Redesigning an antibody Fv against a DUF3850 domain-containing protein

The starting design was an antibody Fv modelled against a DUF3850 domain-containing protein from Planctomycetota. All structures and binding effects described here were computed, not measured.

Target sequence: MTYEEIFEYVDAEPFRPFRIQMVSGRTFDIRHPENIRVGEHAVVVFEYQSDNDRVFERFKMLGLSLIETIEHIDSPMAQN

Starting design: VH: EVQLVESGGVLVKPGGSLKLSCAASGFTFSKHDMSWVRQTPEKRLEWVATIKHKRGETYYTDDVKGRFTVSRDNARNNLFLQMSHLRSEDTGIYYCSRAEQYGDFEFWGRGTTLTVSS VL: DIQMTQSPTSLSVSVGETVTITCRISENVGIYLAWYQQKEGKSPQLLVYAAAVLGDGVPSRFSGSGSGTQYSLKINSLQSEDFGNYYCQHHKNGLSTFGGGTKVEIK

A model of the two together, with the target as the first chain:
């Protein structure tokens, strides 16, 4: 996927939670725009400590070419 | 490839006015916040102004409020800084930069030099 | 206004030494802290953003750390191309401020 395709999900107003699916099948759920930075070559996903929102625990770098799909996950589909 | 090219820096007398321009390419300009950062002769870096891509909100360092206006032309991928009531303290190299998601500046132009002197 | 104190103002070091530069801030800025390198005659270049994340293409001998009101940039095994000026920068509520800078030069 391209930088701009991914950035549109991050920059959306209102923001909607989304899921990144890697070609490996691994997924990453983005529930806040502060949890992700879209770079020219990679996306950085931040994992915050649950009891300290000011300090992230770790981060993952995801190559843009290894991202297969992005989809919104705020749907109430589980109610049906 | 992100490219930022500043222009318009010249010698101006105190009290004068000047408009700086920055031509942007290699990214969707209208979807990004843009900033001006200046460097003094003493090599200090000073953030000057930011214009947001959403709703055109503007932010200024206190020293330039009321004297400088940042603006953008999304159709032509241009950023501007309109300066008035220039002082000798405004002397420096003015950089155009894309403001990133955490307020950092990843891409910088080469700068344009403003000199304010009698 | 948020005040930033960057220290030291200058360092005289040899290739292979480890360098630490400190930025102290008058209030908590969380992850909104970045570090820049500027070589003579060049524009600044991003080294670290979000306090600890290396920018694209930045060598792993650079590292950022800290939280709250105190942050550090560390250069392990300094190389000849690392001489220059270093700046911290914070962002909060639409406003940005740079530290006063640190000149790193050959001993």
């Amino acid at each position: 996927m391209t930088y701009e395709e991914i950035f549109e999900y991050v920059d959306a107003e209102p923001f909607r939670p989304f899921r990144i699916q890697m070609v490996s099948g691994r997924t990453f759920d983005i529930r806040h725009p502060e949890n992700i930075r879209v770079g020219e070559h990679a996306v950085v996903v931040f994992e915050y400590q649950s009891d300290n929102d000011r300090v992230f625990e770790r981060f993952k770098m995801l190559g843009l070419s290894l991202i297969e799909t992005i989809e919104h996950i705020d749907s109430p589909m589980a109610q049906n | 490839e992100v490219q930022l090219v500043e222009s318009g820096g010249v010698l101006v007398k105190p009290g004068g006015s000047l408009k700086l321009s920055c031509a942007a390419s290699g990214f969707t300009f209208s979807k990004h916040d843009m900033s001006w950062v200046r460097q003094t002769p003493e090599k200090r870096l000073e953030w000057v102004a930011t214009i947001k891509h959403k709703r055109g909100e503007t932010y200024y360092t206190d020293d330039v409020k009321g004297r400088f206006t940042v603006s953008r032309d999304n159709a032509r991928n241009n950023l501007f800084l309109q300066m008035s009531h220039l002082r000798s303290e405004d002397t420096g190299i003015y950089y155009c930069s894309r403001a990133e998601q955490y307020g950092d500046f990843e891409f910088w132009g080469r700068g344009t030099t403003l000199t304010v002197s009698s | 206004d948020i005040q930033m104190t960057q220290s030291p103002t200058s360092l005289s070091v040899s290739v292979g030494e480890t360098v630490t530069i400190t930025c102290r801030i008058s209030e908590n800025v969380g992850i909104y802290l970045a570090w820049y390198q500027q070589k003579e005659g060049k524009s600044p270049q991003l080294l670290v953003y979000a306090a600890a994340v290396l920018g694209d293409g930045v060598p792993s001998r650079f590292s950022g750390s800290g939280s709250g009101t105190q942050y550090s940039l560390k250069i392990n095994s300094l190389q000849s191309e690392d001489f220059g000026n270093y700046y911290c920068q914070h962002h909060k509520n639409g406003l940005s401020t740079f530290g006063g800078g640190t000149k790193v030069e050959i001993k």

Binder residues are marked HC (heavy chain) or LC (light chain), and unmarked residues belong to the target. Numbering is sequential along each chain.

The first two HC loops lay against the target's N-terminal region, from Tyr3 to Glu13. CDR-H3 surrounded Arg37 and hydrogen-bonded to the nearby backbone, while the LC covered a hydrophobic patch formed by Val44, Phe46, Phe56 and Phe59.

1. HC H32Q replaced a CDR-H1 histidine that hydrogen-bonded to Tyr3 and rested against Tyr3 and Phe7. Predicted binding was stronger, and the mutant became the running best. Glutamine kept both interactions with Tyr3 but left Phe7, so the contacts did not explain the gain.

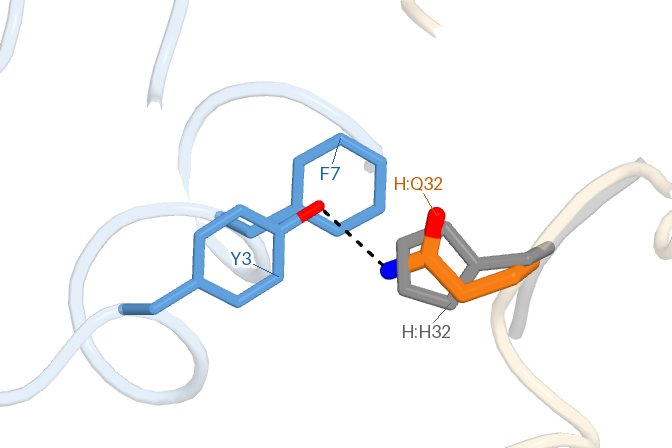
HC H32Q, with the old side chain in gray, the new one in orange, and target residues Tyr3 and Phe7 in blue. Here and below, any dashes link polar atoms that lie close in one sampled model; the text counts only contacts that most of the models share.

2. HC D104Q neutralized a CDR-H3 aspartate that formed a salt bridge with Arg37. The mutant was predicted to bind far more weakly and could not be placed reliably on the target. An amide was probably no substitute for a negative charge beside this arginine.

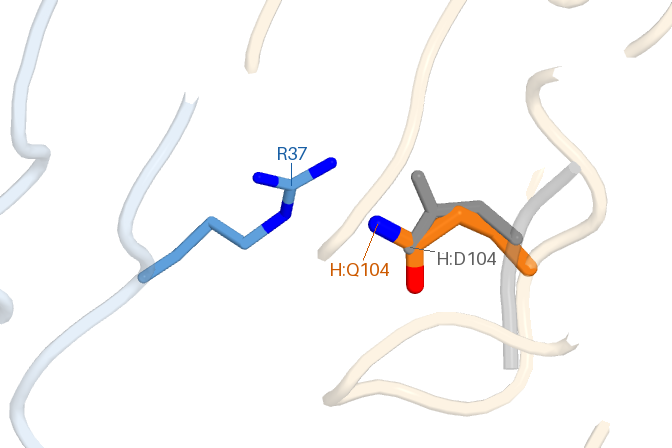
HC D104Q beside target Arg37.

3. HC E100N put a shorter, neutral side chain in place of a CDR-H3 glutamate lying against Arg37. The replacement was predicted to be severely damaging. No dependable model of the complex emerged, but the glutamate's reach, its charge or both may have mattered.

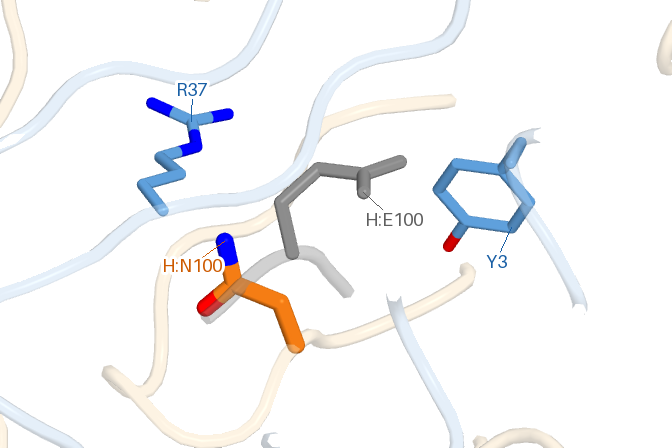
HC E100N with target Tyr3 and Arg37.

4. HC R55P removed a CDR-H2 arginine that paired with Glu13. Predicted binding was weaker. Proline made no lasting contact, and neighboring HC Lys54 stopped packing against Asp11. Losing a positive charge next to this acidic loop was a likely cause.

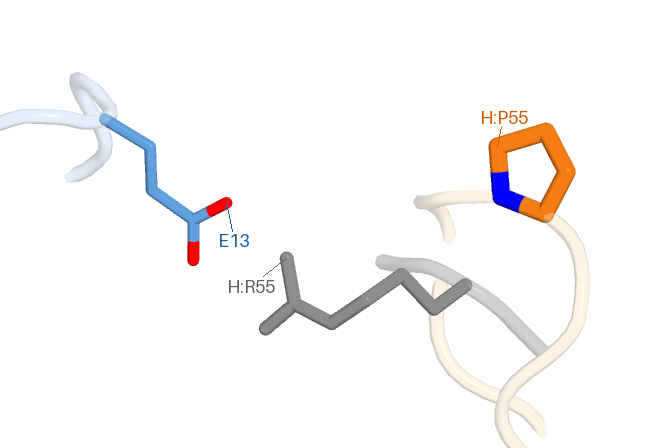
HC R55P near target Glu13.

5. HC Q101W enlarged a CDR-H3 glutamine that touched Phe7 and Arg37 and hydrogen-bonded to the backbone of Ile36 and Val38. The replacement was predicted to be tolerated, but was not kept. Tryptophan bonded to the backbone of Glu34 and Ile36 and took over packing against Arg37 and Phe46 from HC Tyr102. Contacts seemed to have been redistributed without net benefit.

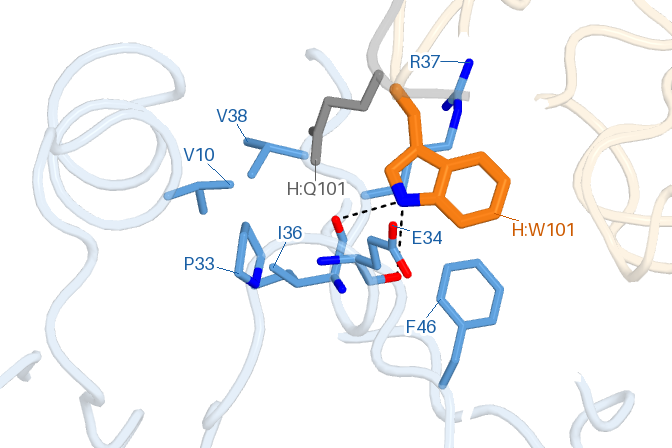
HC Q101W among target Glu34, Ile36, Arg37, Val38 and Phe46.

6. HC F107N exchanged a CDR-H3 phenylalanine resting against Glu40 for a small polar residue. The mutant was a much poorer predicted binder. Asparagine made no consistent contact, HC Arg98 lost its salt bridge with Glu40, and HC Gln32 lost Tyr3. The ring may have helped hold these residues in place.

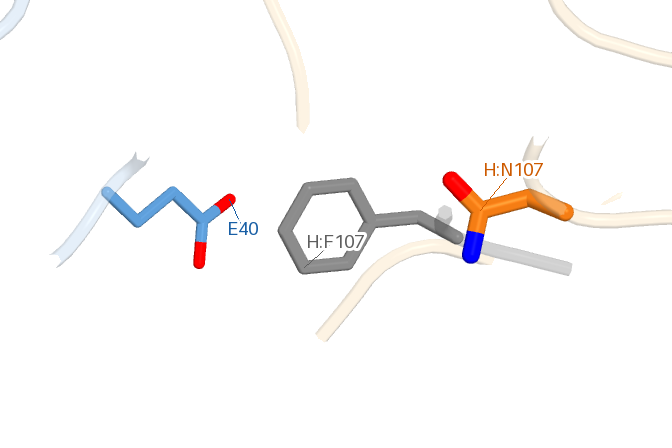
HC F107N beside target Glu40.

7. HC K54P and HC E100K were made together. The CDR-H2 lysine had formed salt bridges with Asp11 and Glu13 and bonded to the Asp11 backbone, and the glutamate had touched Arg37. Predicted binding was far weaker. The Fv shifted, with the proline disengaged and the new lysine against Arg37. Lost salt bridges and repulsion between like charges were both plausible causes, but could not be separated.

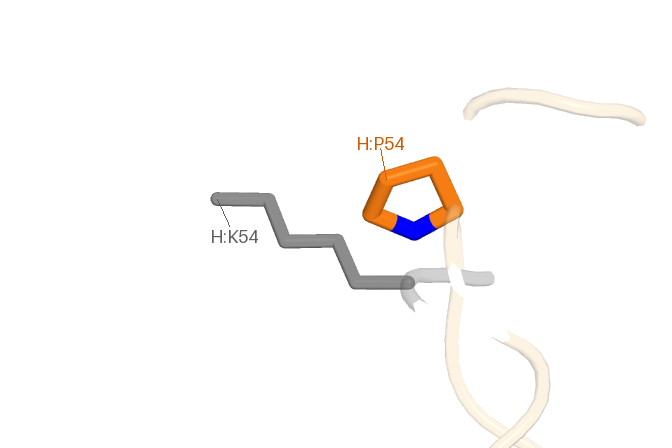
HC K54P, with the old binder superimposed on the new pose.

8. HC E106K reversed the charge of another CDR-H3 partner in a salt bridge with Arg37. Predicted binding was about the same, and the running best stood. Lysine only grazed Arg37 and Glu40, and some packing changed elsewhere. This salt bridge appeared more dispensable than the one made by HC Asp104.

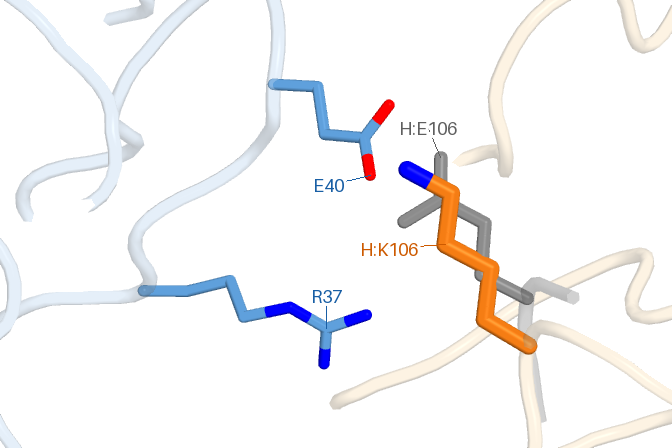
HC E106K with target Arg37 and Glu40.

9. LC Y32K replaced a CDR-L1 tyrosine that hydrogen-bonded to Glu34. The mutant was a comparable predicted binder and was not carried forward. Lysine formed a salt bridge with the same glutamate, apparently exchanging one polar interaction for another of similar worth.

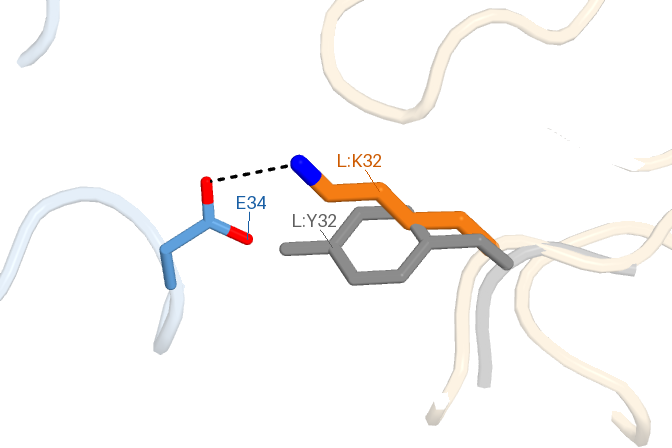
LC Y32K beside target Glu34.

10. HC Q32F was combined with HC Y102K. The glutamine had hydrogen-bonded to Tyr3, while the CDR-H3 tyrosine had bonded to the Glu34 backbone and lain against Glu34, Arg37 and Phe46. The mutant was predicted to bind more weakly. Phenylalanine touched Tyr3 without a hydrogen bond. Lysine still met Arg37 and Phe46 and bonded to the backbone of Pro33, Glu34 and Ile36, but HC Gln101 lost its bond to Ile36. Either replacement could have been responsible.

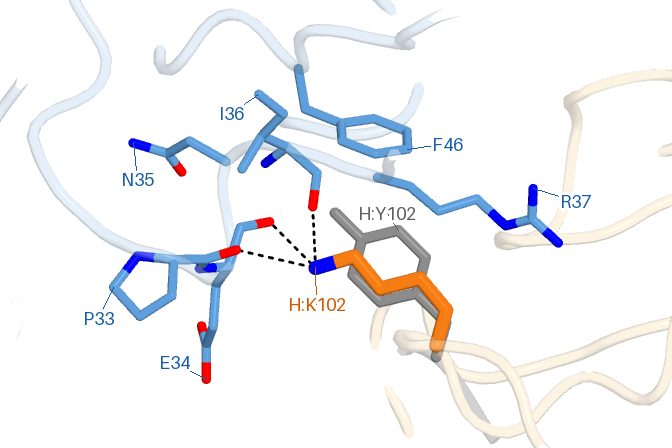
HC Y102K among target Pro33, Glu34, Ile36, Arg37 and Phe46.

11. HC R98Y replaced the arginine at the base of CDR-H3 that paired with Glu40. Predicted binding was much weaker, and the Fv's position on the target became uncertain. Tyrosine offered no positive charge, which suggested that the ion pair had been an important anchor.

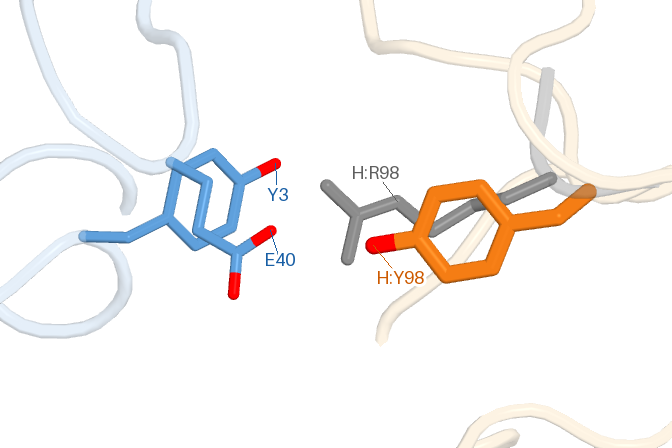
HC R98Y with target Tyr3 and Glu40.

12. HC Q101N shortened the glutamine that touched Phe7 and Arg37 and bonded to the backbone of Ile36 and Val38. The mutant was predicted to bind more tightly and became the running best. Asparagine gave up the packing but kept the backbone bonds, while HC Tyr102 gained packing against Ile36, LC Ile31 against Phe46, and LC Tyr49 against Val44. The shorter amide may have let the surrounding surfaces settle closer together.

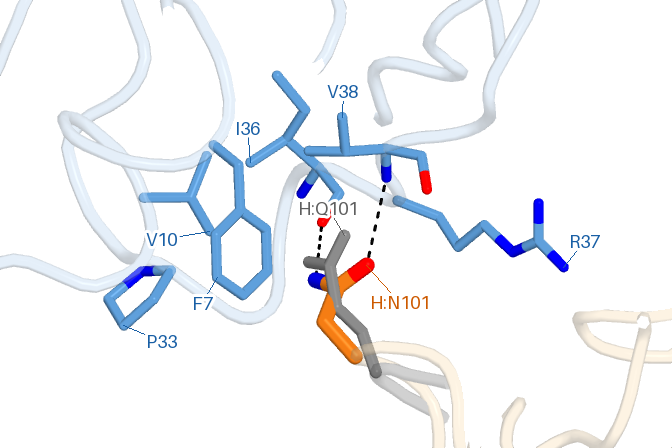
HC Q101N with target Phe7, Ile36, Arg37 and Val38.

13. LC I31F introduced a ring where a CDR-L1 isoleucine nestled against Phe46, Val55 and Phe56. The result was a poorer predicted binder. Phenylalanine retained Val55 and Phe56 but not Phe46, and HC Tyr102 lost a hydrogen bond to the Ile36 backbone. The smaller, branched side chain probably fitted this surface better.

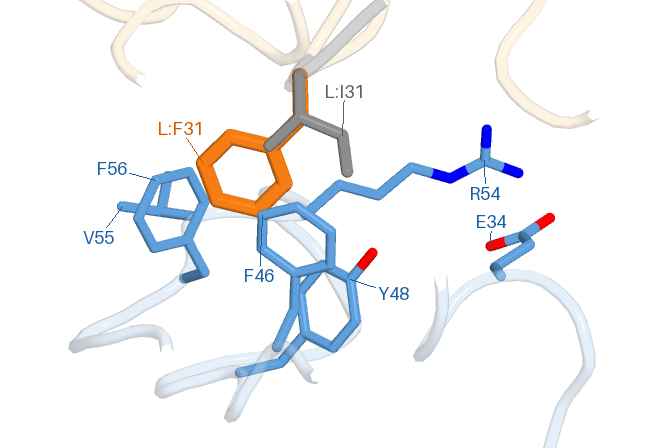
LC I31F near target Phe46, Val55 and Phe56.

14. HC R55N substituted a neutral amide for the arginine paired with Glu13. The replacement was predicted to be damaging. Asparagine found no stable partner, and HC Lys54 also lost its salt bridge with Glu13. Since proline had fared similarly, the missing long, basic side chain was a likelier explanation than backbone strain.

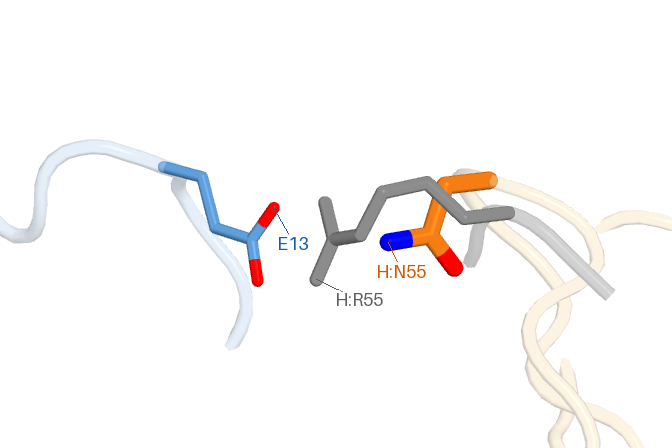
HC R55N near target Glu13.

15. HC F107S placed serine where the phenylalanine met Glu40. The mutant was predicted to bind far more weakly, and no reliable arrangement of the complex was found. As with asparagine, a small polar residue seemed unable to provide the ring's support.

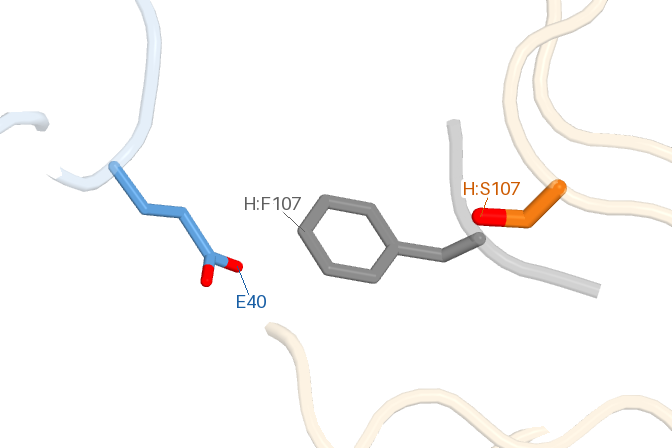
HC F107S beside target Glu40.

16. HC Y102F was paired with LC G30P. The tyrosine had bonded to the backbone of Glu34 and Ile36 and packed against those residues, Arg37 and Phe46, whereas the CDR-L1 glycine had only brushed Val55. The pair was predicted to be advantageous, and both entered the running best. Phenylalanine preserved the packing without the hydrogen bonds, proline met Phe56, and LC Ile31 and LC Tyr32 closed against Glu34. Added packing or a stiffer loop may have helped, but neither replacement was tested alone.

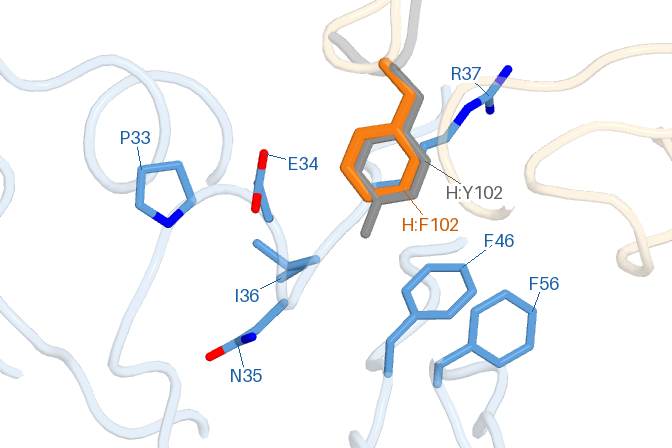
HC Y102F among target Glu34, Ile36, Arg37 and Phe46.

17. LC G55A added a methyl group to a CDR-L2 glycine that had no persistent contact with the target. Predicted binding was essentially unchanged, and glycine was retained. Alanine likewise found no partner, consistent with a position outside the interface.

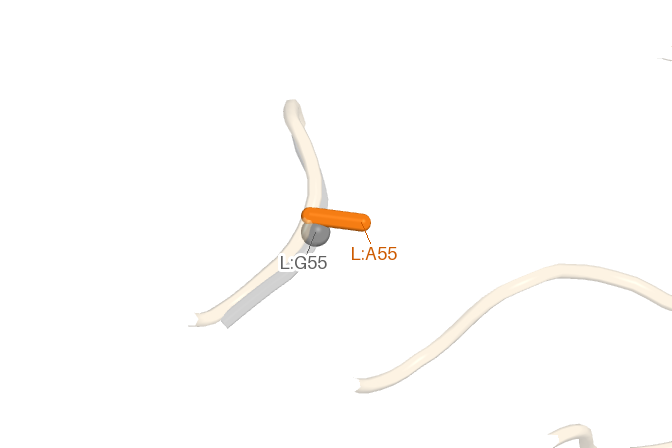
LC G55A, with no target residue near enough to show.

18. LC A50I enlarged a CDR-L2 alanine that sat against Phe46. Predicted binding was far weaker. Isoleucine reached Arg37 and Val44 as well as Phe46, but LC Val53 lost its packing against Phe46, as did LC Tyr32 against Glu34. The extra bulk probably crowded an already close fit.

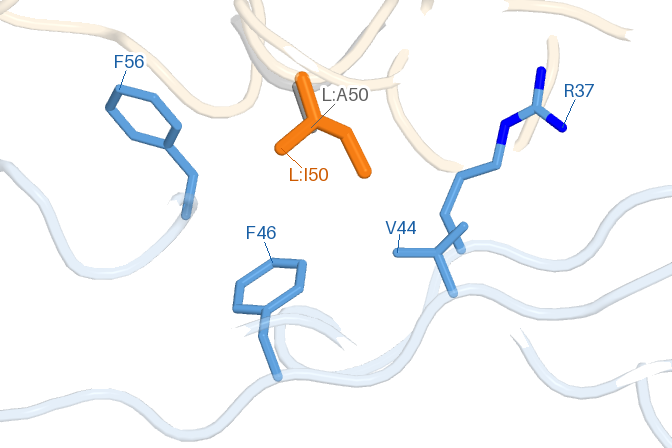
LC A50I with target Arg37, Val44, Phe46 and Phe56.

The best design overall was mutant 16, which carried HC H32Q, HC Q101N, HC Y102F and LC G30P. It was a far better predicted binder than the starting Fv, and its interface was modelled with confidence.

Final design: VH: EVQLVESGGVLVKPGGSLKLSCAASGFTFSKQDMSWVRQTPEKRLEWVATIKHKRGETYYTDDVKGRFTVSRDNARNNLFLQMSHLRSEDTGIYYCSRAENFGDFEFWGRGTTLTVSS VL: DIQMTQSPTSLSVSVGETVTITCRISENVPIYLAWYQQKEGKSPQLLVYAAAVLGDGVPSRFSGSGSGTQYSLKINSLQSEDFGNYYCQHHKNGLSTFGGGTKVEIK

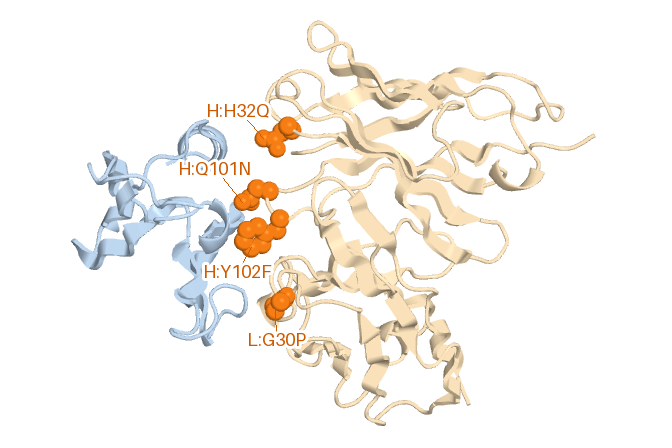
The final complex, with the target in pale blue, the binder in pale orange, and side chains that differ from the start as orange spheres.

For this target, the predictions favored matched charges at particular sites: HC Asp104 and HC Glu100 beside Arg37, HC Arg98 opposite Glu40, and HC Arg55 opposite Glu13. HC Lys54 probably contributed at Asp11 and Glu13, although it was never changed alone. HC positions 106 and LC 32 were more permissive, each accepting lysine.

The predictions also favored glutamine at HC 32 against Tyr3, a short amide at HC 101 for the backbone of Ile36 and Val38, and a phenyl ring at HC 107 against Glu40. Around Phe46 and Phe56, they preferred isoleucine at LC 31, alanine at LC 50, and the combination of HC Phe102 with LC Pro30. The changes to avoid were neutralizing the key charges, putting a small polar residue at HC 107, and adding bulk at LC 31 or LC 50.